Mutating a minibinder against a DUF6221 family protein

The target is a DUF6221 family protein from Actinomycetes.

Target sequence: MTIVEFLTARLDEDEAVARALIGSPLAGELMGAGVPLPRTPEGLRFMAYNLPQRVLIEVEAKRRIVALHSGDAAWCSWSQDANERHGDGPDCDTLRLLALPHADHPDYDEAWRL

Starting binder sequence: MKLSKEQIQRLIVANRYAYAVASRKAGGEDLDEDEKKIFKMSTNEIIKAFKKKYPEQFEKVVRIAKEILQ

In silico complex, binder last:
């Protein structure tokens, strides 16, 4: 699995969940479904910040970053040789940094770690 | 590749528990030892932990997630 395939899969997962929640009148019932909720204003603000609409905005931005650093567009400033084109390889520091929050995922490759 | 409804359901269930715990931590609440561990778990491990810790709430969340995905 290439790093681009890995990142795309993680973004597809986040998008699918967010779209299912945005499209459903039952999303409010899910939020109230009896898992202990934050008791503090700070915890409630954190939970509100991570709404599905925010997730979709972040997914779109991350997809554009991946596109800038993959395929024929991959003349990123972090390549090991600015005269060589980047493919979908794991040598791009930007893609490696995007993958890093997923380091505990079973499909994560430790060779990607910075 | 297109995710199955079952895969999306599992993510919804895992995310509901993980986000509740993360939100309580962000608010400064003390988490018990079981809850502290979830930030290093896979989706399947989080689901198992959720069912073990809050079995009634787990079943309710599963039911609602299935209804969302109908």
């Amino acid at each position: 699995m290439t790093i681009v395939e890995f990142l795309t899969a993680r973004l597809d997962e986040d998008e699918a969940v967010a779209r299912a929640l945005i499209g459903s009148p039952l999303a409010g019932e899910l939020m109230g479904a009896g898992v202990p909720l934050p008791r503090t204003p700070e915890g409630l603000r954190f939970m509100a910040y991570n709404l599905p609409q925010r997730v979709l905005i972040e997914v779109e931005a991350k997809r554009r970053i991946v596109a800038l650093h993959s395929g024929d567009a991959a003349w990123c400033s972090w390549s090991q040789d600015a005269n060589e084109r980047h493919g979908d390889g794991p040598d791009c520091d930007t893609l490696r940094l995007l993958a890093l929050p997923h380091a505990d995922h079973p499909d994560y490759d430790e060779a990607w770690r910075l | 590749m297109k995710l199955s409804k079952e895969q999306i359901q599992r993510l919804i269930v895992a995310n509901r528990y993980a986000y509740a715990v993360a939100s309580r931590k962000a608010g400064g609440e003390d988490l018990d030892e079981d809850e502290k561990k979830i930030f290093k778990m896979s989706t399947n491990e989080i689901i198992k932990a959720f069912k073990k810790k809050y079995p009634e709430q787990f079943e309710k969340v599963v039911r609602i997630a299935k209804e969302i995905l109908q």

Every structure and outcome here is a computational prediction, with no binding measured in the lab.

Judge the binder variant Arg16Leu/Ser23Asn: does predicted binding drop?

Result: Yes, it drops sharply. In the starting design, our current lead, Arg16 rests against target Leu30 and Met31 and hydrogen-bonds to their backbone, while Ser23 meets target Pro38, Phe46 and Met47. The variant has no reliable placement, and either mutation could be responsible.

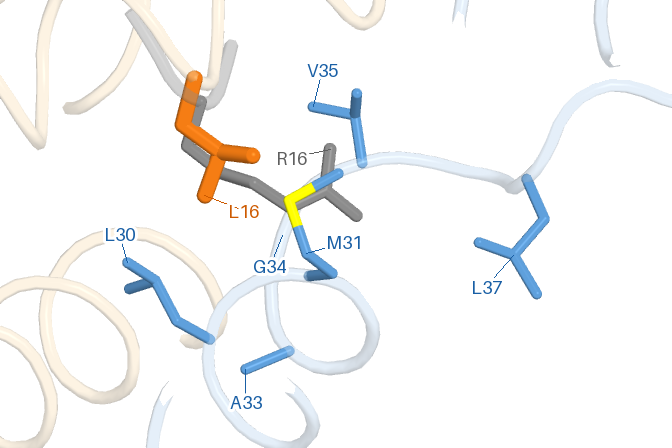
Arg16Leu near target Leu30 and Met31, with the old side chain in gray, the new one in orange and target residues in blue. Throughout, dashed lines are the polar contacts of just the one model drawn; the discussion ignores those that don't recur across predictions.

Up, down or flat: predicted binding after Leu11Phe/Arg16Met?

Result: Down, by a lot. Leu11 lies against target Glu13 and Val17 in the lead, but the variant's position is uncertain. Both variants so far put a nonaromatic hydrophobe at binder position 16, casting suspicion on that choice without isolating it.

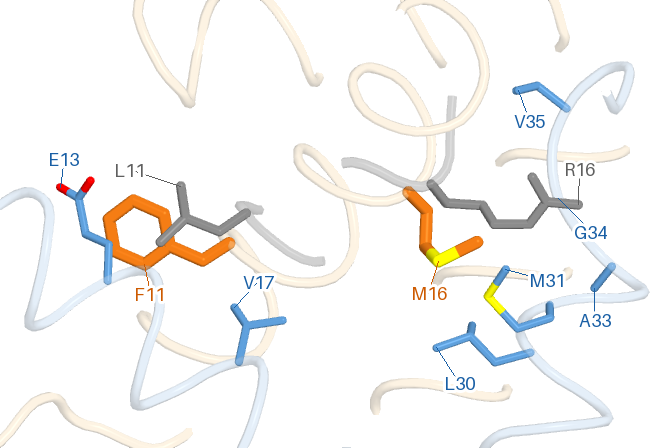
Leu11Phe/Arg16Met near target Glu13, Val17, Leu30 and Met31.

Is Ile68Tyr predicted to impair binding?

Result: Yes, severely. Ile68, on the binder's fourth helix, nestles among target Ala20, Ser24, Leu26 and Leu30. Tyrosine yields no dependable complex, perhaps because its long, flat ring fits this mostly nonpolar patch poorly.

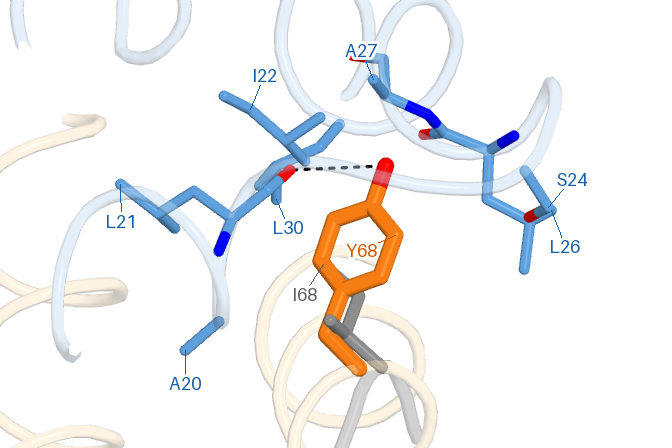
Ile68Tyr near target Ala20, Ser24, Leu26 and Leu30.

Is the binder expected to bind better with Ser23Phe/Val61Met?

Result: No, worse. Both side chains grow, one facing target Pro38, Phe46 and Met47, the other target Leu30 and Ala33. Crowding is plausible, but the modelled complex is too uncertain to show it.

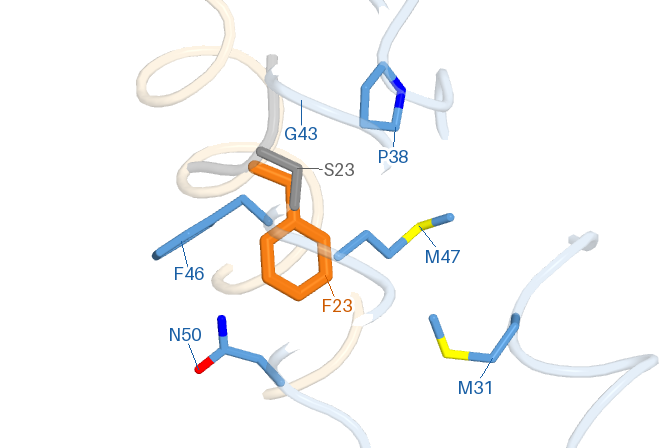
Ser23Phe near target Pro38, Phe46 and Met47.

Consider Ile64Trp: does predicted binding fall?

Result: Yes, it falls steeply. Ile64 sits against target Glu29 and Leu30, one helical turn from binder Ile68. No convincing arrangement emerges with tryptophan, whose double ring may be too bulky here.

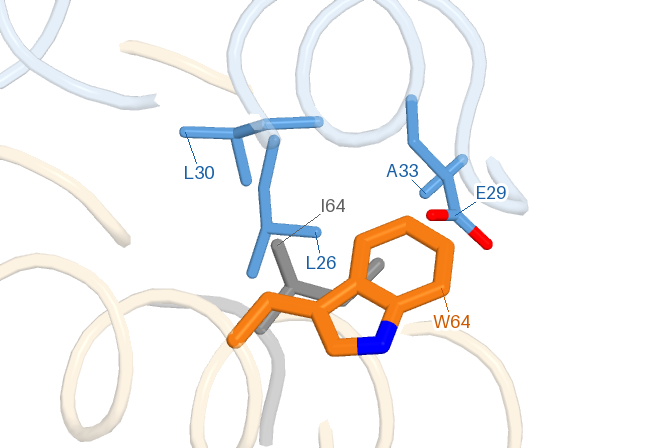
Ile64Trp near target Glu29 and Leu30.

Does Ser23Asn alone send predicted binding up, down or nowhere?

Result: Nowhere; it stays about level. Asparagine keeps serine's contacts with target Pro38, Phe46 and Met47, and binder Glu29 gains a salt bridge to target Arg39. The lead is unchanged, but this tolerance points to Arg16Leu as the likely problem in the first variant.

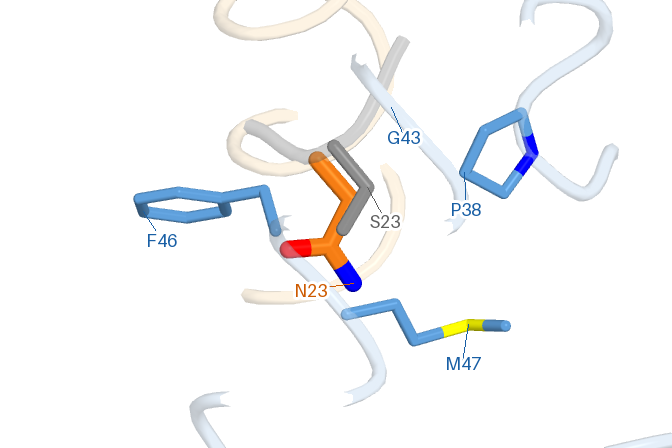
Ser23Asn near target Pro38, Phe46 and Met47.

Does Ala26Leu weaken modelled binding?

Result: No; binding is left intact. Alanine and leucine both lean on target Phe46. The larger side chain finds no new partner, and the lead keeps alanine.

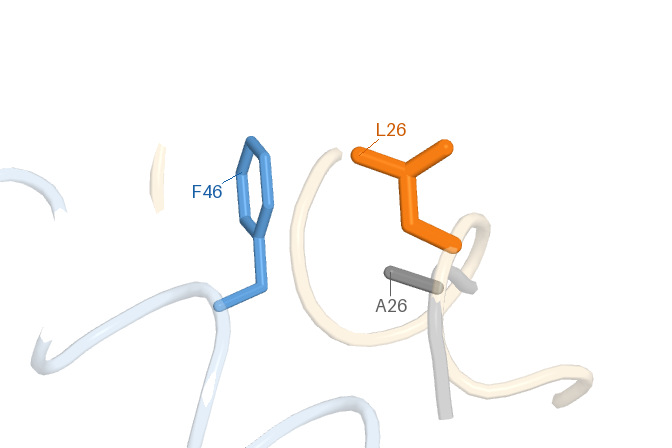
Ala26Leu beside target Phe46.

Does Ile12Val/Glu67Trp give better predicted binding?

Result: No, much worse. Ile12 touches target Val17 and Leu30, whereas Glu67 only grazes target Leu26. The variant cannot be placed with confidence, so trimming the first and enlarging the second both remain suspects.

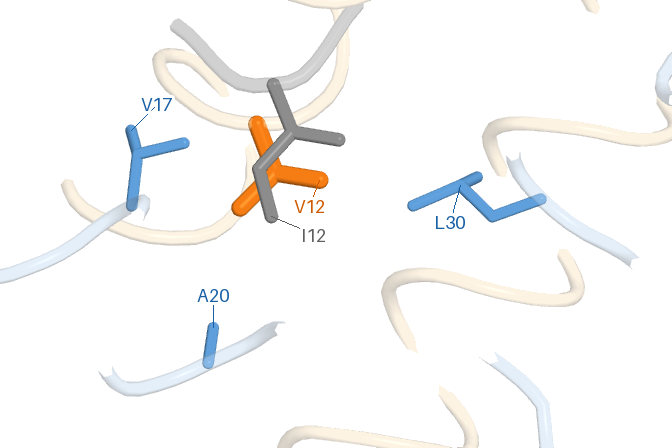
Ile12Val near target Val17, Ala20 and Leu30.

Judge Phe39Lys/Ile68Glu: does predicted binding drop?

Result: Yes, it drops, and the binding geometry becomes unclear. Phe39 only brushes target Asp104, while Ile68 has close nonpolar neighbours. A charge beside target Leu26 and Leu30 could be costly, though losing the phenylalanine may also matter.

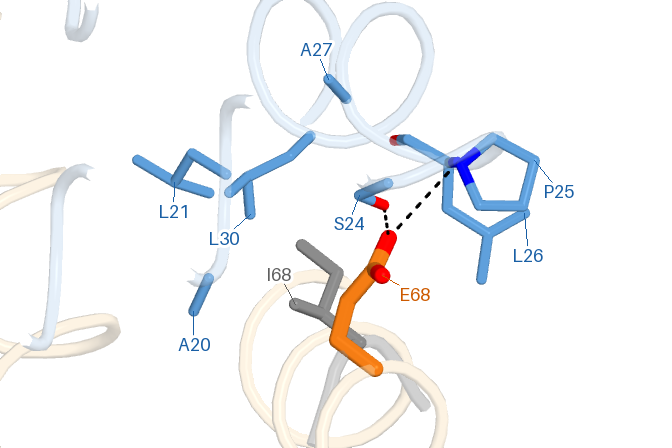
Ile68Glu near target Ala20, Ser24, Leu26 and Leu30.

Up, down or flat: modelled binding after Glu29Asp/Ile68Ala?

Result: Far down, with no trustworthy structure. Binder Glu29 reaches from a loop to hydrogen-bond with the backbone of target Arg39. Aspartate may fall short, and alanine may leave isoleucine's patch underfilled, but the two effects cannot be separated.

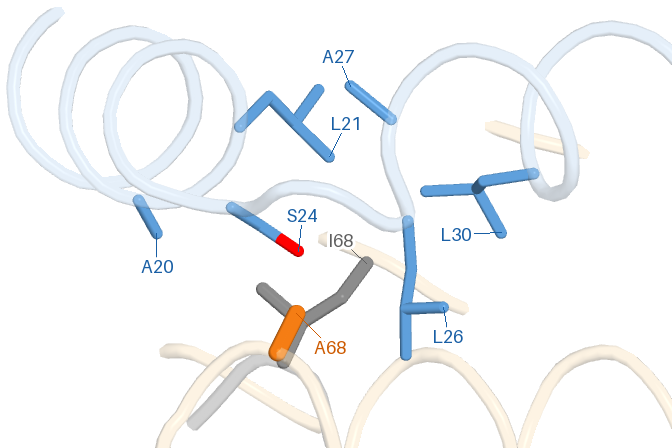
Ile68Ala near target Ala20, Leu26 and Leu30.

Is Tyr17His/Ile64Arg expected to impair binding?

Result: Yes, badly. In the lead, Tyr17 skims target Val35 and Ile64 meets target Glu29 and Leu30. Arginine might in principle pair with that glutamate, but no credible complex supports this, and the blame cannot be assigned to one mutation.

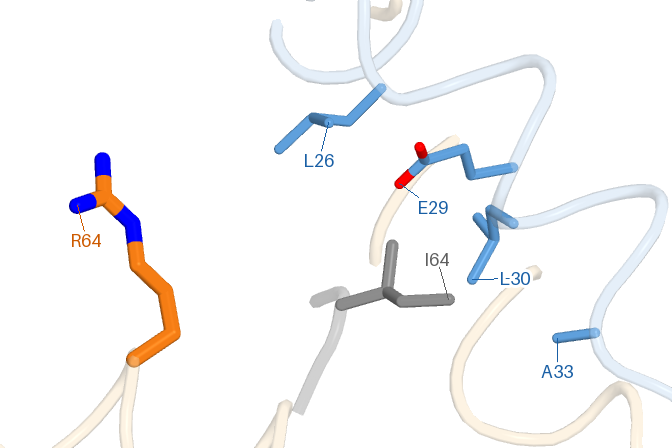
Ile64Arg laid onto the earlier design's pose, near target Glu29 and Leu30.

Is predicted binding better with Gly27Val?

Result: No, about the same. Glycine's backbone hydrogen bond to target Thr40 gives way to valine contacts with target Glu42 and Gly43, and binder Gln57 loses its hydrogen bond to the backbone of target Gly34. Gains and losses seem to cancel, and the starting design remains the lead.

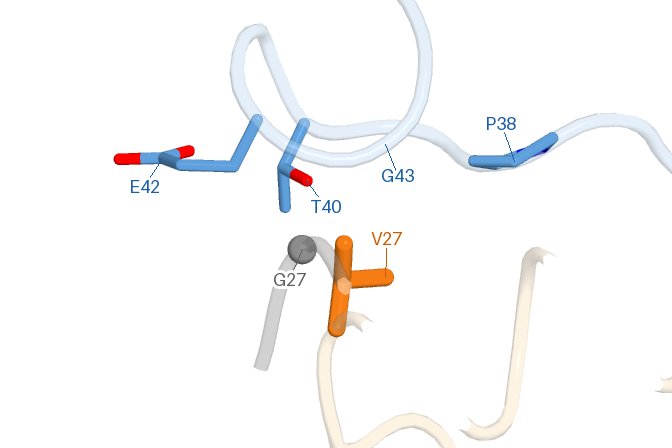
Gly27Val near target Thr40, Glu42 and Gly43.

Take Ala20Val/Ser23Ala: does predicted binding decline?

Result: No, it climbs. Binder Val20 keeps alanine's contact with target Val35 and adds target Leu37. Ala23 retains target Phe46 and Met47 but lets go of Pro38. Binder Arg24 also slips off target Pro36, and Gln57 loses its hydrogen bond to target Gly34. A better nonpolar fit probably outweighs these losses, though neither mutation earns the credit alone. Both enter the current lead.

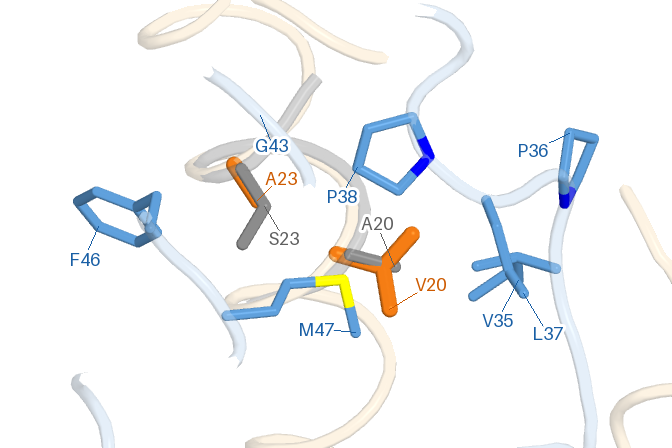
Ala20Val/Ser23Ala near target Val35, Leu37, Phe46 and Met47.

Which way does predicted binding move after Lys40Pro/Ile68Thr?

Result: Down. Threonine hydrogen-bonds to target Ser24 and still touches target Ala20, but gives up Leu26 and Leu30, although binder Ile64 picks up Leu26. Proline largely loses lysine's contact with target Asp104 and may strain the binder's second helix. Whichever matters more, the new hydrogen bond does not appear to compensate.

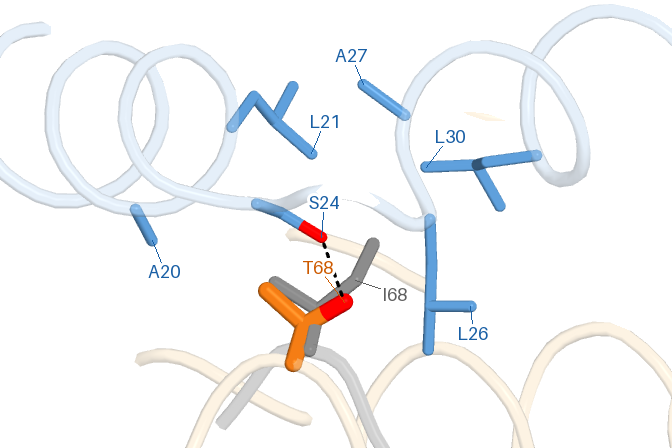
Ile68Thr near target Ala20, Ser24, Leu26 and Leu30.

Does Asn15Arg/Ser42Asn impair predicted binding?

Result: No, it improves binding. Asn15 hardly reached target Val17, while the longer, positive arginine forms a salt bridge with target Asp14. Loop position 42 trades contact with target Pro106 for a faint touch on Asp104. The salt bridge is the likelier benefit, but it is not tested alone, and both mutations are carried forward.

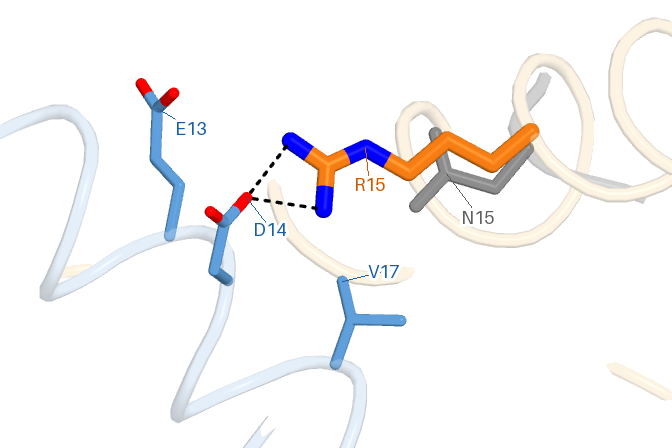
Asn15Arg near target Glu13, Asp14 and Val17.

Is the binder predicted to bind better with Arg16Phe?

Result: Yes, much better, making this the current lead. Phenylalanine gives up arginine's backbone hydrogen bonds, keeps target Leu30 and Met31, and adds target Val35. Binder Ala23, Arg24 and Ile68 gain contact with target Pro38, Pro36 and Ala27, respectively. Meanwhile, binder Val20 and Tyr54 leave target Val35, and Tyr19 loses a hydrogen bond to the backbone of target Asn50.

A broad ring seems to suit this greasy surface. Hydrophobicity alone may not suffice, since the leucine and methionine variants fared poorly, although each carried a second mutation and came from an earlier lead.

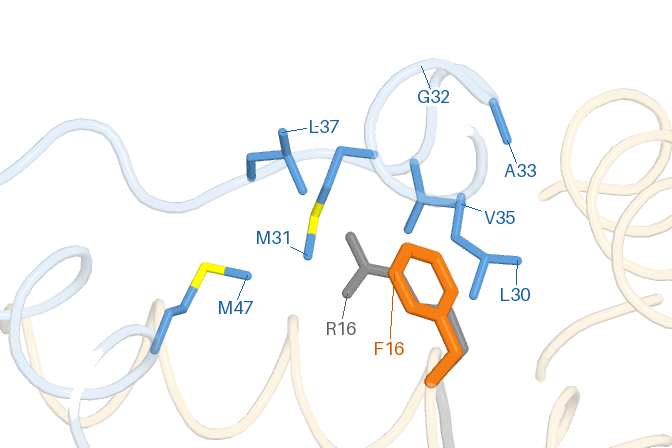
Arg16Phe near target Leu30, Met31 and Val35.

Judge Val61Lys/Leu69Phe: does predicted binding drop?

Result: Yes, it drops sharply. Where valine made only glancing contacts, lysine presses on target Leu30 and hydrogen-bonds to the backbone of Leu30 and Ala33. Position 69 stays barely in reach of target Ala20. Binder Tyr54 regains target Val35, but Ile8, Gln57 and Ile68 lose target Val17, Val35 and Ala27, respectively. Burying a charge may be costly, though these contacts do not clearly explain so large a fall.

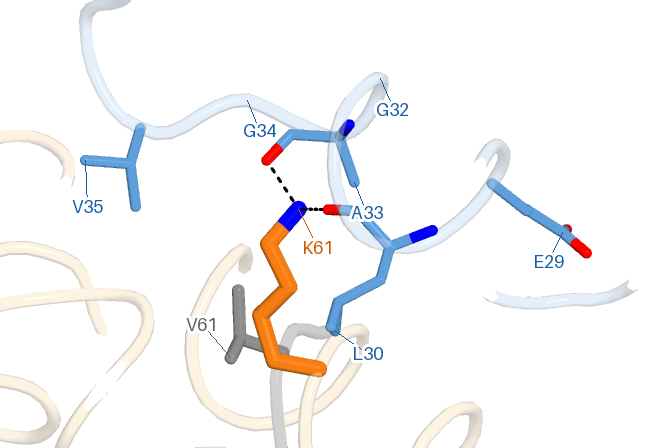
Val61Lys near target Leu30, Ala33 and Val35.

The best design overall carries Asn15Arg/Arg16Phe/Ala20Val/Ser23Ala/Ser42Asn. Its interface is modelled with confidence, and its predicted binding is far better than the starting design's.

Final binder sequence: MKLSKEQIQRLIVARFYAYVVAARKAGGEDLDEDEKKIFKMNTNEIIKAFKKKYPEQFEKVVRIAKEILQ

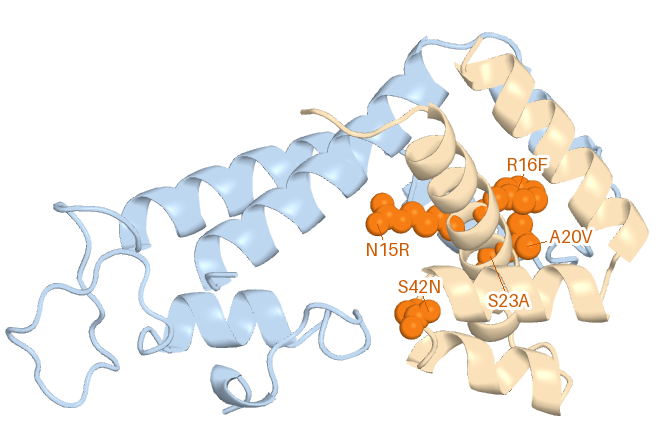
The final complex, with the target in pale blue, the binder in pale orange and side chains that differ from the start as orange spheres.

The predictions favor a binder whose first helix covers the target's nonpolar surface. The clearest preference is phenylalanine at binder position 16, against target Leu30, Met31 and Val35. Valine at 20 and alanine at 23, favored as a pair, meet target Leu37, Pro38, Phe46 and Met47, while arginine at 15 offers a positive charge to target Asp14. Binder Ile8, Leu11 and Ile12 cover target Val17. Positions 26 and 27 tolerate larger aliphatic side chains without gain.

On the fourth helix, the predictions favor keeping isoleucine at 64 and 68, against the target's Leu26 to Leu30 stretch, and valine at 61. They argue against tryptophan at 64 and tyrosine at 68 and, less directly, against charges at these three positions or smaller residues at 68. Here, well-fitted nonpolar contacts appear to count for more than extra hydrogen bonds.